Q: What surface does the binder cover, and what are the starting sequences?

A: It covers a mostly helical surface of a MarR family winged helix-turn-helix transcriptional regulator from Brevundimonas. The binder is a 63-residue minibinder with two helices and an acidic tail. All structures and binding effects here are model predictions, not experimental findings.

Q: The target sequence is: MRIAFVARAWITRANALFRGRGYTAAQRAHLYVLASKTKGLTQSELAAILRISEASLSRRIKLSIEEGLVSRHPLSGDGRANLIRLEPKGLDALNASDRVAREDRTRLLAGVTDEELAITAKVLKLLMDRVPQTPERPDA

The starting binder, which serves as the current lead, is: MIILLLQILSYFIELSIIDRKLEKNGGKSEELKEEYGILQMKANQVAAQYEEAEDEDDDDDDD

Predicted starting complex, target first:
Amino acid sequence: MRIAFVARAWITRANALFRGRGYTAAQRAHLYVLASKTKGLTQSELAAILRISEASLSRRIKLSIEEGLVSRHPLSGDGRANLIRLEPKGLDALNASDRVAREDRTRLLAGVTDEELAITAKVLKLLMDRVPQTPERPDA
Amino acid sequence: MIILLLQILSYFIELSIIDRKLEKNGGKSEELKEEYGILQMKANQVAAQYEEAEDEDDDDDDD
């Protein structure tokens, strides 16, 4: 199906653009959340916001710490919890990946009009609403 | 999986629409900047979920 192929190809393309920065698009996700929460978040809070398992997030956080993108800090008054904070290197990586992704989208959509984009967005929103629903018989 | 892919594609298109609007306004609309941030968050959430769904059991490495 062309929609699925295009979406996967675009994700693969985005990941190739980020290669050499030490993270994937999914690793970028927790960096982006942390950029809006400068005091930090617990892993449980991050997993809830991203709607992924804590186990999956834990592996991604470990890699990000090893690369210096985030750090762990003890939560004051609670020895069981740690806050995860974005490091300056992590913010720089996030901003660089945003710039590259934005430029790439601009290039991919060159020559596409504002009206064509608006129609495409409308159709995709309708499909996002309808495809999860149980199939209905067509009226005869 | 198809729903996550549709969401990602839709968010890429919507982000591009906002980029064009911001370019016309010289990047000065706080409403457009807020909308961009919300869509970026949603795109990142779905990307994380997509990557989790694509993980193999070997990649989980649960000992």

The first trial changes the binder's E to L at position 14 and R to A at position 20, both in helix 1. E14 forms a salt bridge with target K125. R20 pairs with target D114, touches L117 and hydrogen-bonds to the backbone of L109 and V112. What happens?

A: The pair is predicted to weaken binding and is dropped. L14 only grazes target A121, and A20 hardly reaches D114. Losing both salt bridges and the backbone bonds probably explains it.

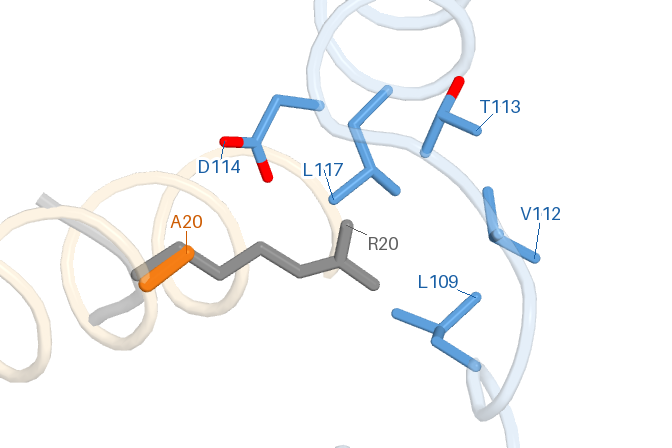
R to A at position 20 near target L109, V112 and D114, with the old side chain gray, the new one orange and target residues blue. Here and below, any dashes link polar atoms that lie close in one sampled model; the discussion ignores those that don't recur across predictions.

Q: Next are S to E at position 16 and A to V at position 48. S16 brushes target R105 and L109, while A48 in helix 2 makes a backbone hydrogen bond with target R60.

A: Predicted affinity is about unchanged, so the current lead stays. E16 bonds with target R105 and T106, and V48 rests against target A26, A29 and I52. Losses elsewhere, including binder I13's contact with target W10, may offset these gains.

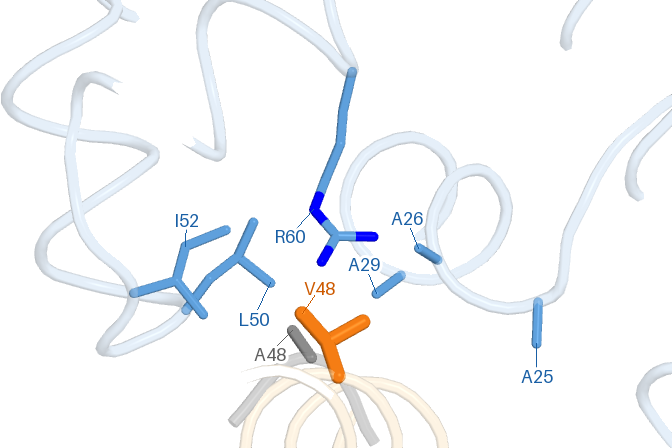
A to V at position 48 near target A26, A29, I52 and R60.

Q: What about L to E at position 5 with E to N at position 52? L5 lies against target A4, A7 and R8. E52 touches target I52 and S56 and hydrogen-bonds to S53.

A: This comes out behind in the prediction and is discarded. E5 retains target A4 and A7, and N52 retains only I52. A charge beside nonpolar alanines could be costly, as could the lost hydrogen bonds.

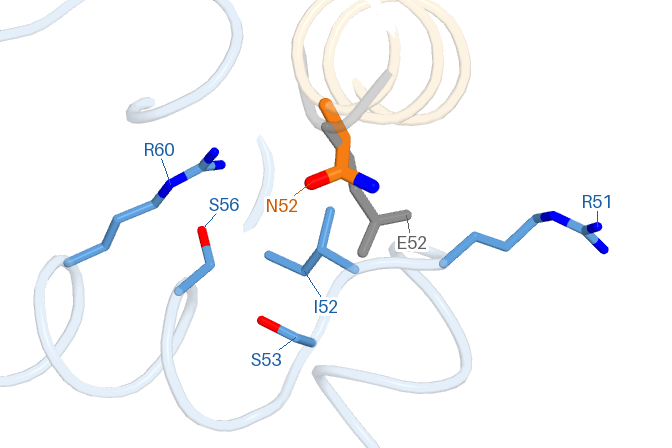
E to N at position 52 near target I52, S53 and S56.

Q: Now take D to R at position 19, G to E at position 37 and Q to M at position 40. D19 forms salt bridges with target R102 and R105. G37 grazes target Y32, while Q40 touches that ring and hydrogen-bonds to target D98.

A: The trio is predicted to be tolerated, without displacing the current lead. R19 brings a like charge near target R102, and M40 loses the D98 bond. A new hydrogen bond from E37 to target Y32 may compensate.

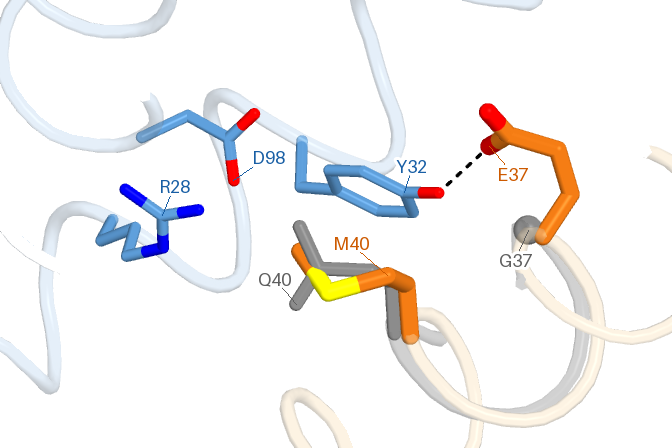
Q to M at position 40 and G to E at position 37 near target Y32 and D98.

Q: Suppose it is D to F at position 19 and Q to R at position 40, replacing those same contacts with the target's arginines, Y32 and D98?

A: Predicted binding again holds steady, and neither is kept. F19 leans on target R102, and R40 forms a salt bridge with D98. The salt bridges at binder position 19 appear dispensable.

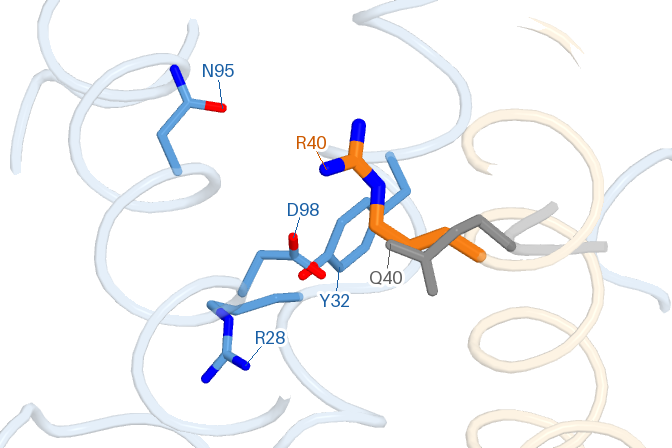
Q to R at position 40 near target Y32 and D98.

Q: Another trial combines F to Y at position 12, L to A at position 15 and N to D at position 44. F12 contacts target W10, L15 meets R105, and N44 meets A29 and Y32.

A: These are predicted to impair binding and are set aside. Y12 still contacts target W10, but A15 scarcely reaches R105, and D44 trades Y32 for a salt bridge with R28. Reduced packing may outweigh the new charge pair.

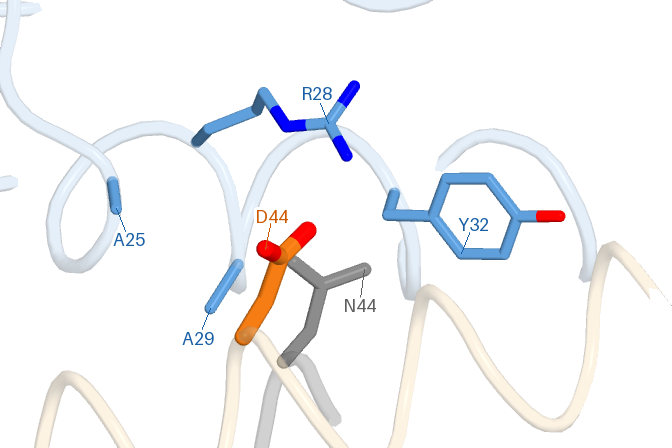
N to D at position 44 near target R28, A29 and Y32.

Q: How do I to L at position 2 and I to Y at position 3 fare? Binder I2 touches target M1 and A4, and binder I3 touches target V131 and P132.

A: They come out level in the prediction, leaving the current lead in place. L2 keeps the same partners, and Y3 adds a hydrogen bond to the backbone of target M128. This end of the helix seems accommodating.

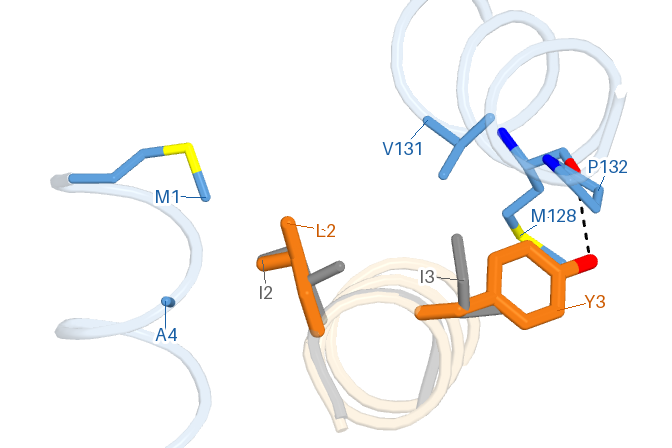
I to Y at position 3 and I to L at position 2 near target M1, A4, M128, V131 and P132.

Q: Consider R to Y at position 20 with D to E at position 60. R20 engages target L109, V112, D114 and L117. D60, in the tail, has no lasting contact.

A: Predicted affinity decreases, so both are dropped. Y20 merely rests against target D114, and E60 finds no partner. Position 20 is the likelier cause, since tyrosine, like alanine, reproduces neither the salt bridge nor the backbone bonds.

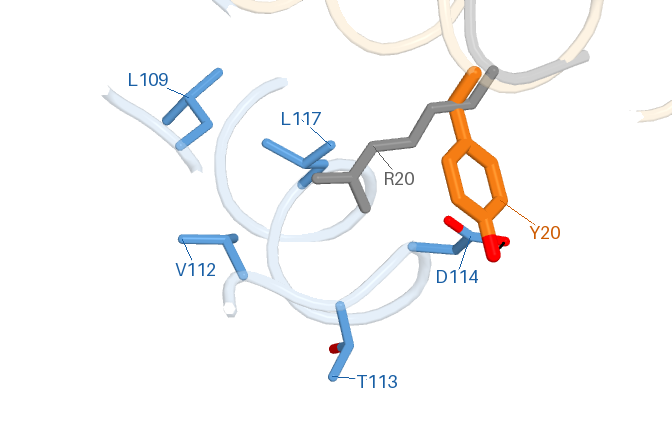
R to Y at position 20 near target L109, V112, D114 and L117.

Q: And D to K at position 19 with D to F at position 59? D19 pairs with target R102 and R105, and D59 just brushes target R59.

A: The prediction shows little difference, and the current lead stands. K19 still touches target R102, while F59 has no stable contact. Charge at position 19 again seems to matter little.

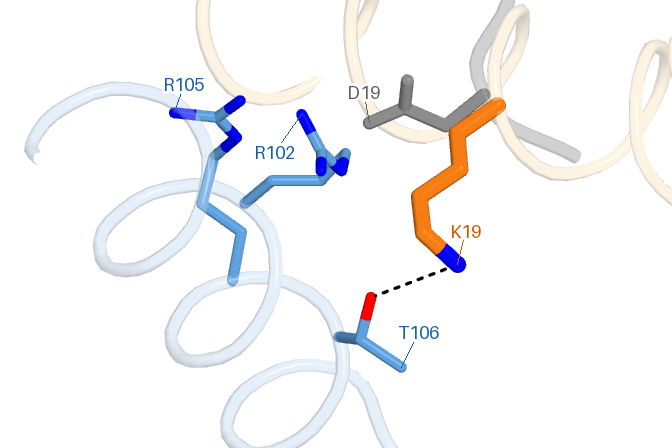
D to K at position 19 near target R102 and R105.

Q: Then come L to A at position 6 and E to A at position 14. L6 sits against target I3 and L127, and E14 pairs with target K125.

A: The combination is predicted to be damaging and is not kept. A6 only skims target I3 and M128, and A14 loses contact. Thinner hydrophobic packing and the missing salt bridge could each contribute.

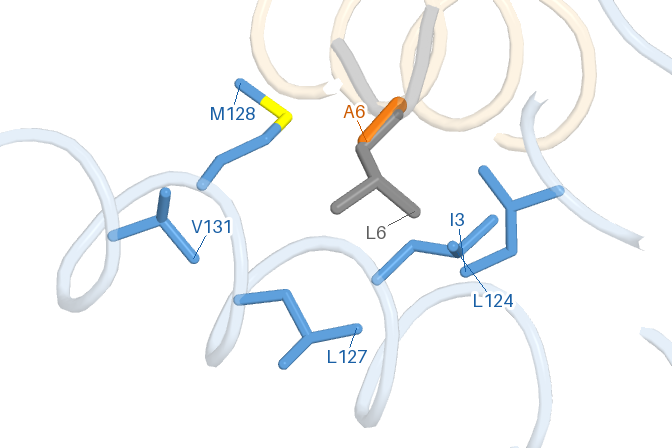
L to A at position 6 near target I3, L127 and M128.

Q: What follows from I to H at position 3 and Q to A at position 7? Binder I3 meets target V131 and P132, and Q7 meets target M128.

A: This is predicted to improve binding and becomes the current lead. H3 keeps target P132, and A7 keeps M128. Alanine favors helices and may suit that nonpolar neighbor, but the contacts alone do not explain the gain.

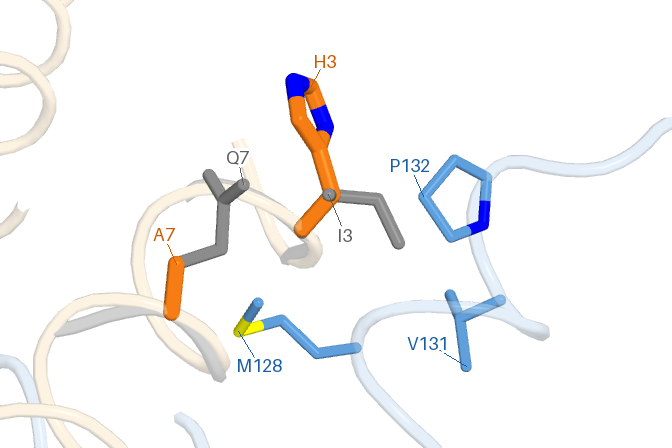
I to H at position 3 and Q to A at position 7 near target M128, V131 and P132.

Q: On that design, take Y to F at position 36 and Q to L at position 49. Y36 hydrogen-bonds to target D98 and R105 and touches R102. Q49 bonds to the backbone of target L50 and touches R51.

A: The variant comes out behind in the prediction and is discarded. F36 is left with only glancing contacts, and L49 keeps just target R51. Both changes remove hydrogen-bonding groups, which this polar surface probably rewards.

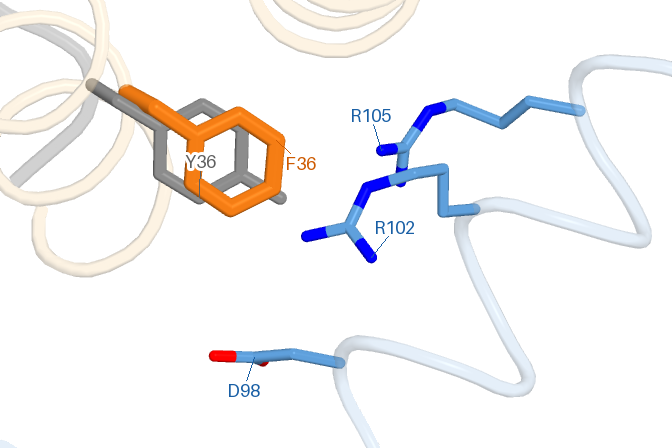
Y to F at position 36 near target D98, R102 and R105.

Q: What of Y to F at position 11, D to E at position 19 and E to M at position 51? Y11 touches target M128, D19 touches R102 and pairs with R105, and E51 touches A26.

A: They are predicted to be tolerated but are not adopted. F11 and E19 preserve the old contacts, while M51 adds target I11. Binder Y36 loses its bond to target R105, perhaps canceling any benefit.

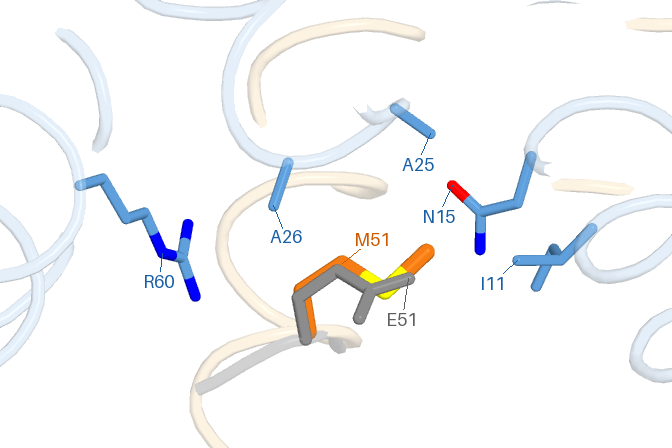
E to M at position 51 near target I11 and A26.

Q: Next is D to Y at position 19 with K to A at position 24. Their salt bridges are with target R105 and D114, respectively.

A: Predicted affinity hardly moves, so the current lead remains. Y19 lies against target R102, and A24 has no steady partner. Binder R20 also pairs with target D114, which may make K24 expendable.

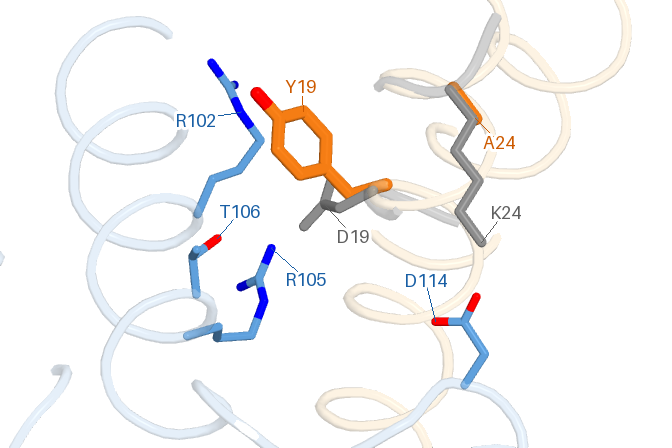
D to Y at position 19 and K to A at position 24 near target R102, R105 and D114.

Q: How about L to I at position 6 and N to S at position 44? L6 now meets target I3, L127 and V131. N44 hydrogen-bonds to target R28 and touches A29 and Y32.

A: The predicted effect is neutral, and neither is retained. I6 exchanges target I3 for M128, while S44 keeps A29 and Y32 without the hydrogen bond. Isoleucine apparently supplies enough bulk for this hydrophobic patch.

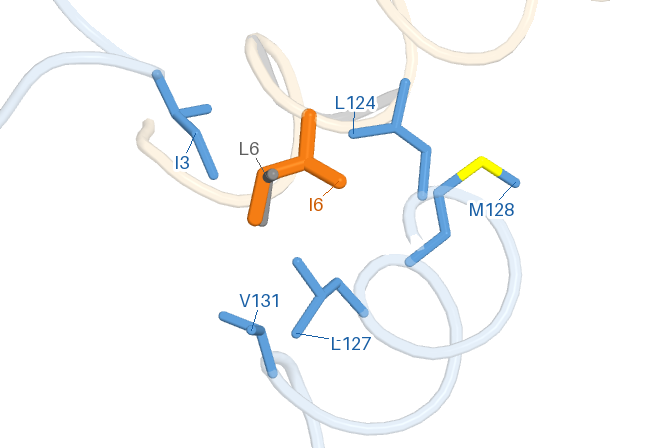
L to I at position 6 near target I3, L127, M128 and V131.

Q: Now combine I to L at position 2, L to I at position 6 and D to E at position 55. I2 touches target M1 and A4, L6 touches target I3, L127 and V131, and D55 grazes R59.

A: Predicted affinity increases, and all three enter the current lead. L2 meets target M1 and V131, I6 meets L127, M128 and V131, and E55 forms salt bridges with R59 and R60. The first two changes appeared in neutral trials, so glutamate's longer reach is a plausible cause, though it is not isolated.

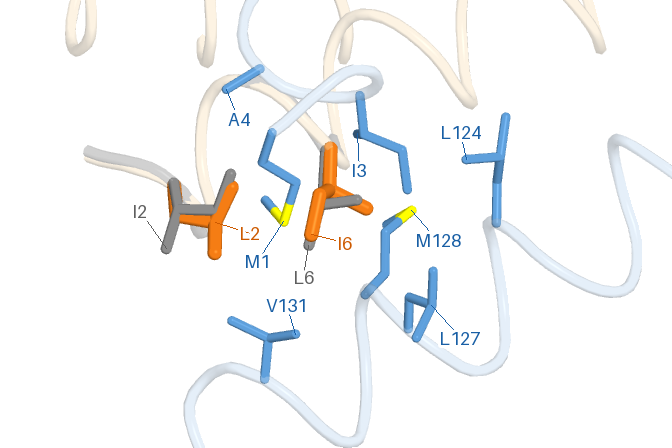
L to I at position 6 and I to L at position 2 near target M1, L127, M128 and V131.

Q: What happens with S to N at position 10 and A to N at position 48? S10 lies against target L124 and M128, and A48 against target L50.

A: They are predicted to weaken binding and are dropped. N10 keeps both neighbors, but N48 loses contact, and binder Q49 loses its bond to target L50. A polar amide may suit these nonpolar surroundings poorly.

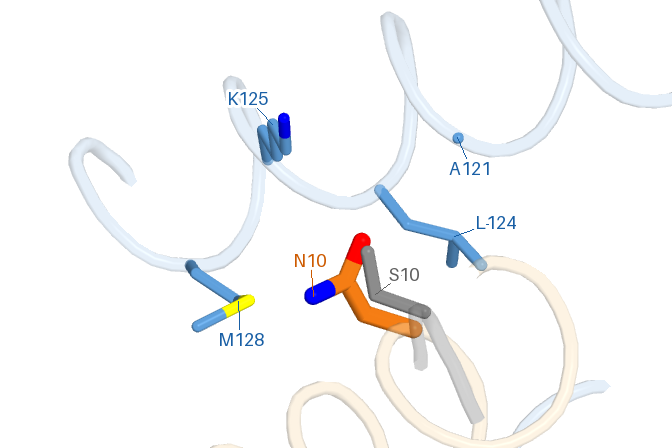
S to N at position 10 near target L124 and M128.

Q: And S to G at position 16 with A to V at position 47? S16 brushes target R105 and L109, and A47 has no consistent contact.

A: The pair is predicted to be advantageous and becomes the current lead. G16 makes only faint contacts, V47 reaches target A25, and binder F12 gains target R105. The added nonpolar contact may help, or glycine may let helix 1 settle differently.

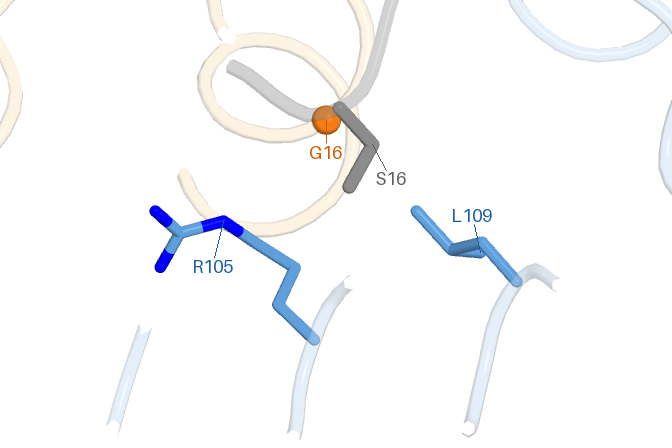
S to G at position 16 near target R105 and L109.

Q: Which design is best overall?

A: The current lead, which comes out far ahead of the start in predicted binding, with a confidently modelled interface. It carries the new binder residues L2, H3, I6, A7, G16, V47 and E55.

Its sequence is: MLHLLIAILSYFIELGIIDRKLEKNGGKSEELKEEYGILQMKANQVVAQYEEAEEEDDDDDDD

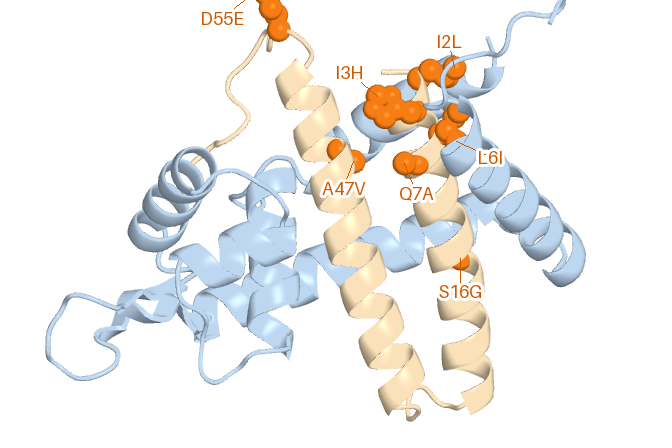
The final complex, with the target pale blue, the binder pale orange and side chains that differ from the start as orange spheres.

Q: What does this target want from a binder?

A: The predictions favor a nonpolar face on helix 1, where binder positions 5, 6, 9, 12 and 13 cover target A7, W10, L109, L117 and L127. Position 6 suits leucine or isoleucine. The favored polar anchors are binder R20 at target D114 and the nearby backbone, E14 at target K125, and Y36 at target D98 and R105. The best design also has small residues at positions 7 and 16, valine at 47 and glutamate at 55, though E55 is not among its final contacts.

Binder positions 19 and 40 appear permissive. The predictions argue against replacing the anchors, shrinking position 6 or 15, putting charge at position 5, or placing asparagine at position 10 or 48. Because every trial combines changes, each of these preferences remains an inference.